Substitutions in a minibinder against a DUF2294 family protein

The target is a DUF2294 family protein from a Caldilineaceae bacterium.

Target sequence: MNGHYVNSYVNSSATLATSAPYAGRAPAWQQSRVTQGQLDAVALRCRQVLDESMQRVGSCAVAALNEGVLTLRVEHSLAAAEHQVMRRATGRQLFQHYVEELAEQVYPEFAQQIENILPYAVTYARVKVDCDGDCIVFSFGLRSRVS

Starting minibinder sequence: MKRRITLEDLDILAEALEAALENGDELNDDVIIEIFDELPPDDEGAKPRKELLVFPFKRLRKEGDDLDAEEIIEAFAEFIEALKNRVEFLRRRR

A model of the two together, with the target as the first chain:
């Protein structure tokens, strides 16, 4: 029936320390708790939030989970005028700050969609504008909802 | 009392910033607050959330040790124009 497990002994310190080149023996909870289908569903729902709340129409969203951090990469999300603003360092800083303020308005909705689909609670959220990559990247810290 | 930023709001802000630049006004927090306070309420009395524009501007001022007021105003004017383009794009979609 249900193959999902809650592992209360996840070693997050070790996973964070080795998440890049040497992800040691990561706890099985990451491999057994979240499927690609769930990640795709998160990306779909969060794209709907973006379309309705952040004025980012036409964007593609891709979700990935690594070491307790969910990233939502919103591709093709920057207009030509936004690229022009960001040609200057001051414009990049200003646009980043604006996106941070705008994201504060929508983080509860993102968290709701994530928590509806994944067996985790969102503990923090941040956003980074990647002008060179033509994307906006959200990062959500997750923790187990073990009571 | 939160409402969306409109094209009219952005036009008002752009005009006020140009006037401040032309007059040589010191662009401090009080002037910025006054500019945003000129934004009209909607039919229900709601005003836009001006922090979406005020906080990025104030953070830029604090981070830009070597930027003079004209450089900051120019960056903000370009930013306002980009926002107008984004709002116009969304309006055309319904």
């Amino acid at each position: 029936m249900n193959g999902h497990y809650v592992n209360s002994y996840v070693n997050s310190s070790a996973t964070l320390a080795t998440s890049a080149p040497y992800a040691g023996r990561a706890p099985a909870w990451q491999q057994s708790r979240v499927t690609q289908g769930q990640l795709d569903a998160v990306a779909l729902r969060c794209r709907q939030v973006l379309d309705e709340s952040m004025q980012r129409v036409g964007s593609c969203a891709v979700a990935a989970l690594n070491e307790g951090v969910l990233t939502l990469r919103v591709e093709h999300s920057l207009a030509a005028a936004e690229h022009q603003v960001m040609r200057r360092a001051t414009g990049r800083q200003l646009f980043q700050h604006y996106v941070e303020e705008l994201a504060e308005q929508v983080y509860p909705e993102f968290a709701q969609q994530i928590e509806n689909i994944l067996p985790y609670a969102v503990t923090y959220a941040r956003v980074k504008v990647d002008c060179d990559g033509d994307c906006i990247v959200f990062s959500f810290g997750l923790r187990s909802r073990v009571s | 009392m939160k409402r969306r930023i409109t094209l009219e709001d952005l036009d008002i802000l752009a005009e006020a910033l140009e006037a401040a630049l032309e007059n040589g006004d010191e662009l401090n927090d009080d002037v910025i607050i006054e500019i945003f306070d000129e934004l009209p309420p909607d039919d229900e009395g709601a005003k836009p959330r001006k922090e979406l524009l005020v906080f990025p501007f104030k953070r830029l001022r604090k981070e830009g040790d070597d930027l003079d007021a004209e450089e900051i105003i120019e960056a903000f004017a370009e930013f306002i124009e980009a926002l107008k383009n984004r709002v116009e794009f969304l309006r055309r979609r319904r």

All structures and binding changes described here are computational predictions, not experimental observations.

If the binder takes on p.Phe79Leu/p.Arg93Ala, its engagement with the target is predicted to be greatly enhanced. In binder helix 4, Leu79 rests against the same hydrophobic patch as the phenylalanine did: target Leu94, Phe95 and Tyr98. Binder Arg93 only grazed target Val57 and Gly58, and alanine makes no lasting contact. Elsewhere, binder Glu71 gains a hydrogen bond to target Thr90. Leucine may fit the patch more comfortably, but the two effects cannot be separated. This variant becomes the working design.

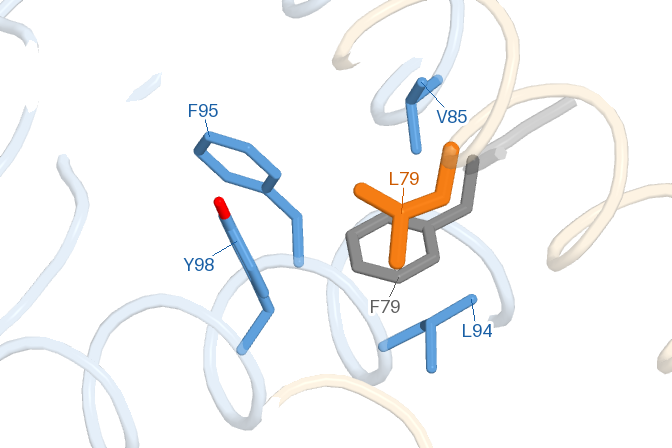
Binder p.Phe79Leu, with the old side chain in gray, the new one in orange, and target Val85, Leu94, Phe95 and Tyr98 in blue. Here and below, any dashes link polar atoms that lie close in one sampled model; a bond that most other predictions lack is treated as absent in the text.

The binder with p.Leu53Ile/p.Pro56Ala is expected to bind far less avidly than the working design. Both positions lie in helix 3, where Leu53 touched target Tyr98 and Pro56 sat against target His97, Tyr98 and Glu101. The variant cannot be placed reliably on the target, so there are no new contacts to read. Altered branching or loss of the proline ring may spoil the fit around that tyrosine.

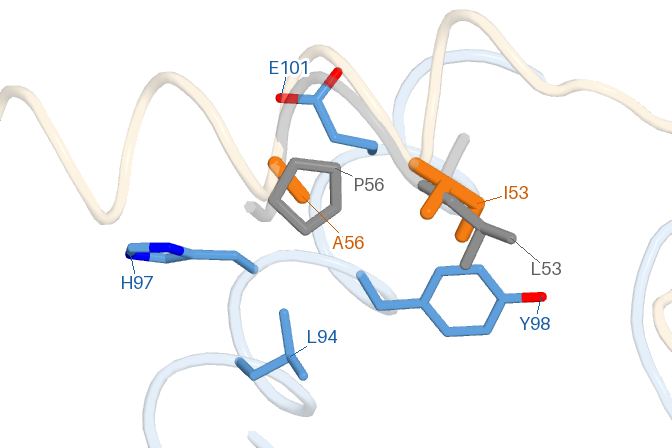
Binder p.Leu53Ile/p.Pro56Ala beside target Leu94, His97, Tyr98 and Glu101.

With p.Glu51Asp/p.Asn85Ser, predicted binding suffers severely. Binder Glu51, in helix 3, only brushed target Glu101, while Asn85, in helix 4, lay against target Ala81. Both substitutions shorten a polar side chain, and no dependable bound arrangement emerges. Such modest contacts do not explain so large a loss.

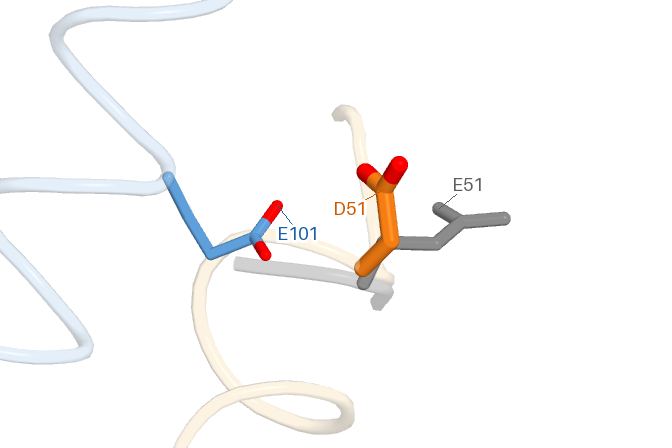
Binder p.Glu51Asp near target Glu101.

For p.Glu78Leu/p.Arg86Leu against the working design, the computed outcome is strongly negative for binding. In helix 4, Glu78 had only glancing contact with target Gln84, Val85 and Arg88. Binder Arg86 was far more involved: it hydrogen-bonded to the backbone of target Gln55 and Ser77, lay along Gln55 and the like-charged Arg56, and formed a salt bridge with target Glu82. Leucine can make none of these polar interactions, and the variant's placement is uncertain. Position 86 is the likelier cause, though this pair cannot establish that.

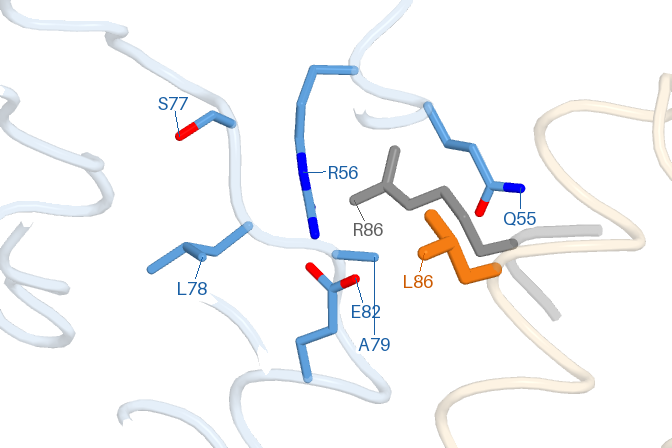
Binder p.Arg86Leu, overlaid on the earlier design's pose, with target Gln55, Arg56, Ser77 and Glu82.

According to the prediction, the p.Arg86Met variant binds far worse than the working design. Again no convincing complex forms, and here position 86 alone is responsible. Methionine is long and flexible like arginine, but has neither its charge nor its hydrogen-bond donors. We can infer that a nonpolar side chain is poorly suited to a site lined by exposed target backbone and the carboxylate of target Glu82.

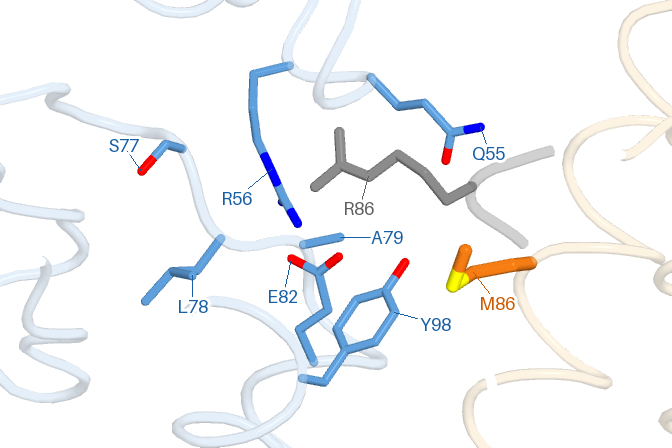
Binder p.Arg86Met, overlaid on the earlier design's pose, with target Gln55, Arg56, Ser77, Glu82 and Tyr98.

If the binder takes on p.Gly64Asn, its modelled engagement with the target is enhanced. The glycine, in the loop after helix 3, had no persistent target contact, whereas asparagine hydrogen-bonds to target Gln93. Side-chain amides make natural partners because each can both donate and accept. The new bond appears to outweigh losses at target Thr90, namely the packing of binder Leu67 and the hydrogen bond with binder Glu71. The substitution is carried forward.

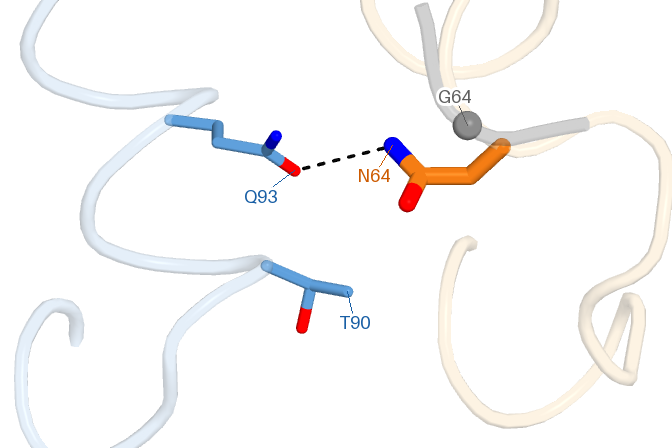
Binder p.Gly64Asn with target Thr90 and Gln93.

The binder with p.Arg49Tyr/p.Leu90Tyr is predicted to bind more avidly than the working design. Position 49, in helix 3, has no stable target contact before or after. In helix 4, Tyr90 covers target Gln55 and Val57 as leucine did, and a ring with a polar tip may suit this mixed surface. Binder Leu52 now reaches target Gln105 and binder Glu71 recovers its hydrogen bond, while binder Arg59 loses one to target His97. Neither tyrosine can take sole credit, and both join the working design.

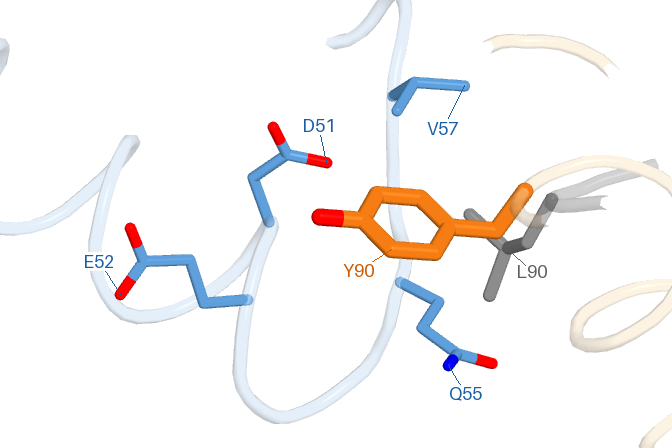
Binder p.Leu90Tyr with target Asp51, Glu52, Gln55 and Val57.

With p.Ala75Leu/p.Arg86Ser, predicted binding is essentially unaffected. Ser86 gives up the arginine's salt bridge but hydrogen-bonds to the backbone of target Gln55. Also in helix 4, Leu75 presses on target Arg88 and Thr90, where alanine scarcely reached the surface. Binder Val87 and Tyr90 add packing, while the Glu71 hydrogen bond and the salt bridge from binder Glu74 to target Arg88 disappear. Arginine is therefore replaceable in this setting, perhaps because serine remains polar, or because Leu75 or the recently adopted substitutions compensate. The pair is not kept.

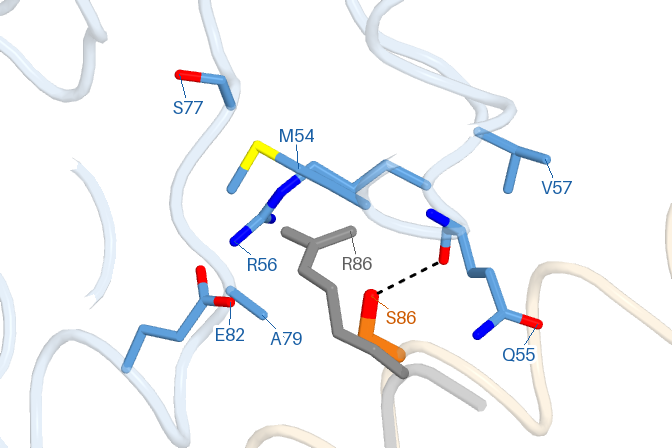
Binder p.Arg86Ser with target Gln55, Arg56, Ser77 and Glu82.

For p.Leu52Ile against the working design, the computed outcome is negative for binding. From helix 3, Leu52 spans target Tyr98, Glu101, Leu102 and Gln105, while isoleucine retains only Tyr98 and Gln105. The two side chains are isomers, so shape is the probable issue: isoleucine branches nearer the backbone and seems to cover this stretch of target helix less fully.

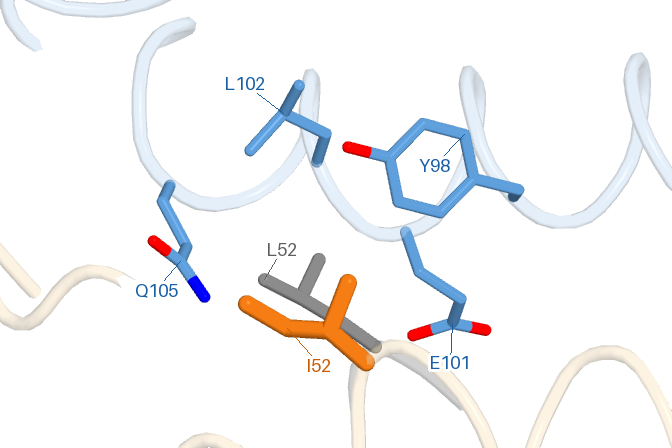
Binder p.Leu52Ile with target Tyr98, Glu101, Leu102 and Gln105.

According to the prediction, the p.Glu71Arg variant binds worse than the working design. Glu71, in helix 4, both touched and hydrogen-bonded to target Thr90, but arginine finds no lasting partner. Binder Glu78 also loses its salt bridge to target Arg88, and added helix 3 contacts do not make up the difference. An acidic hydrogen-bond acceptor plausibly suits this region better than another positive charge.

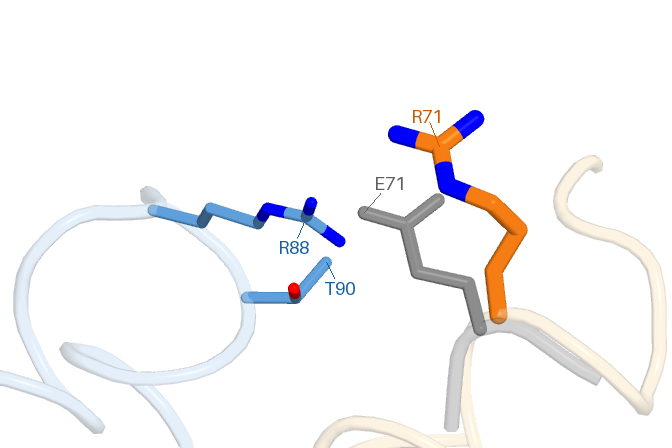
Binder p.Glu71Arg with target Arg88 and Thr90.

If the binder takes on p.Glu51Gln/p.Phe57Val, its engagement is expected to be greatly impaired. Both are helix 3 positions with little target contact. Gln51 skims target Glu101 as glutamate did, and Val57 just reaches target Leu94, which phenylalanine did not. Binder Phe76, however, loses its packing against that leucine. Removing the ring at 57 might disturb the binder's interior, but the contacts leave the size of the loss unexplained.

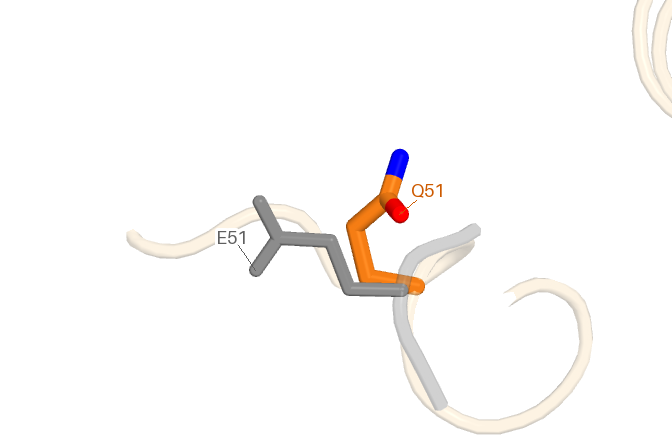
Binder p.Glu51Gln, with no target residue near enough to draw.

The binder with p.Tyr90Arg is modelled to bind less avidly than the working design. Arginine keeps contact with target Gln55 but loses Val57, suggesting that a charged, flexible chain covers the valine less well than a ring. Contacts also rearrange farther away: binder Leu53 replaces Leu52 on target Tyr98, and binder Glu71 loses its hydrogen bond.

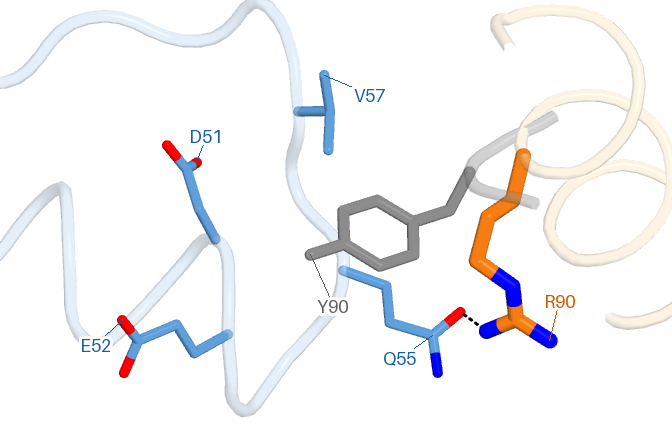
Binder p.Tyr90Arg with target Asp51, Glu52, Gln55 and Val57.

With p.Glu15Lys/p.Tyr90Phe, predicted binding suffers. Position 15, in helix 1, does not engage the target with either charge. Phe90 still lies against target Gln55 and Val57, although the same shifts at binder Leu52, Leu53 and Glu71 recur. The tyrosine hydroxyl may matter, but no hydrogen bond from it to the target appears, and the charge reversal could also contribute.

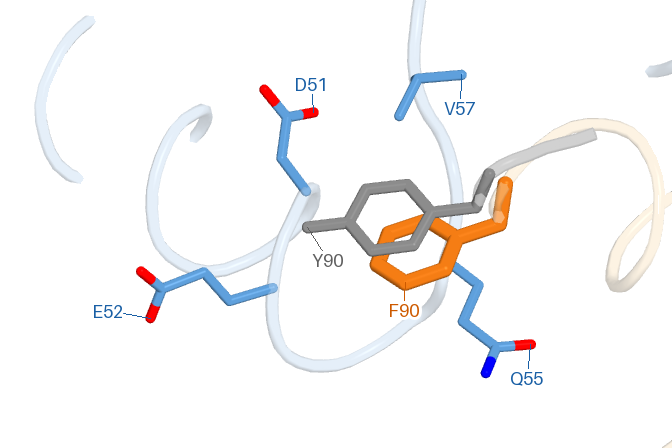
Binder p.Tyr90Phe with target Asp51, Glu52, Gln55 and Val57.

For p.Leu52Ile/p.Ala75Val against the working design, the computed outcome is about flat for binding. Ile52 again misses target Glu101, though it now holds Leu102. Val75 settles against target Arg88, Thr90 and Leu94, where alanine made little contact. Since p.Leu52Ile alone is unfavorable, the valine appears to repay its cost, probably through this extra packing. The working design stays unchanged.

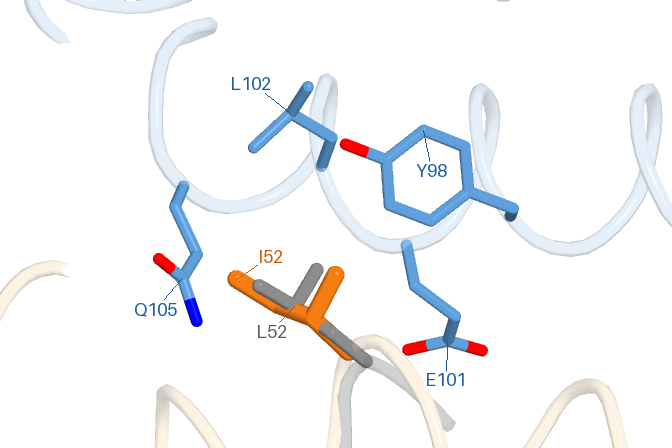
Binder p.Leu52Ile in the paired variant, with target Tyr98, Glu101, Leu102 and Gln105.

According to the prediction, the p.Ile35Met variant binds worse than the working design. Neither side chain at this helix 2 position makes sustained contact with the target, yet the salt bridge between binder Glu78 and target Arg88 is lost. Direct contacts offer no explanation, though an effect through the binder's own packing is possible.

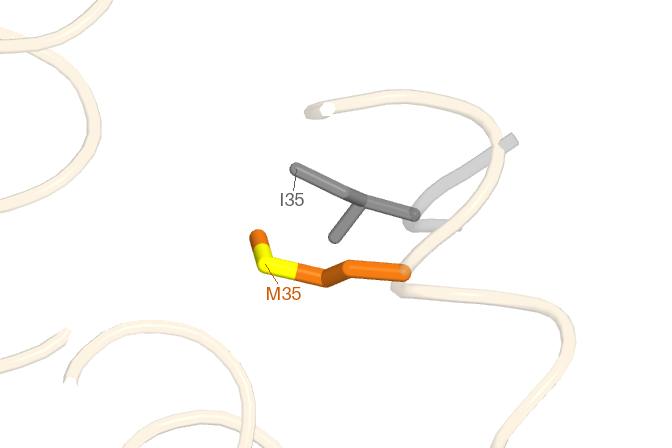
Binder p.Ile35Met, with no target residue within drawing distance.

If the binder takes on p.Leu79Thr, its predicted engagement is severely impaired. Leucine met target Leu94, Phe95 and Tyr98, while threonine reaches only Leu94. The binder shifts on the target, losing interactions with target Val85, Thr90 and Gln105. Since phenylalanine and leucine both span the patch, threonine is probably too short and too polar to anchor helix 4 there.

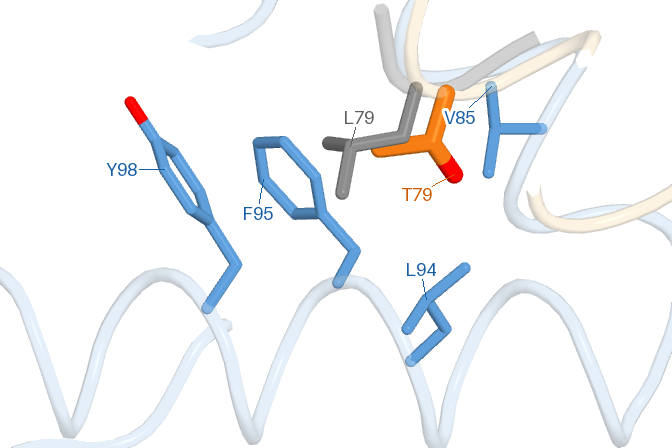
Binder p.Leu79Thr with target Val85, Leu94, Phe95 and Tyr98.

The best design overall carries p.Arg49Tyr/p.Gly64Asn/p.Phe79Leu/p.Leu90Tyr/p.Arg93Ala. It is predicted to bind far better than the starting binder, and its interface is modelled with confidence.

Final sequence: MKRRITLEDLDILAEALEAALENGDELNDDVIIEIFDELPPDDEGAKPYKELLVFPFKRLRKENDDLDAEEIIEAFAELIEALKNRVEFYRRAR

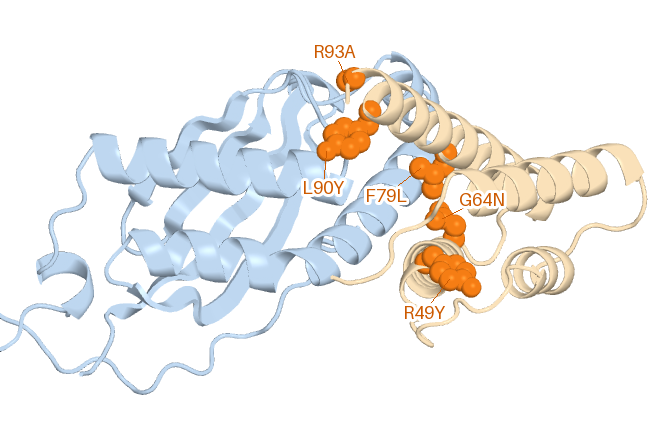
The whole final complex, with the target in pale blue, the binder in pale orange, and side chains that differ from the start as orange spheres.

Against this target, the predictions favor a hydrophobic center built from binder helices 3 and 4. Position 79 calls for a nonpolar side chain, such as leucine, large enough to span target Leu94, Phe95 and Tyr98, with binder Leu60, Phe76 and Leu83 around it. Leucine is preferred to isoleucine at 52, and Leu53 and Pro56 are best retained together. Position 75 has room for valine or leucine, although neither paired variant brings a net gain. At binder position 90, over target Gln55 and Val57, tyrosine is the best-supported choice.

Around that center, the predictions favor matched polar groups: binder Asn64 for target Gln93, binder Glu71 for target Thr90, acidic residues at 74 and 78 for target Arg87 and Arg88, and binder Arg59 for target Glu100 and Glu101. Position 86 appears to need a side chain that hydrogen-bonds to the target backbone, either arginine, which also pairs with target Glu82, or serine, tested only alongside Leu75.

The predictions argue against a nonpolar residue at binder position 86, a small polar one at 79, and arginine at 71 or 90. They also suggest caution at binder Ile35, Glu51 and Phe57, which have little or no target contact, although the evidence for the latter two comes only from paired substitutions.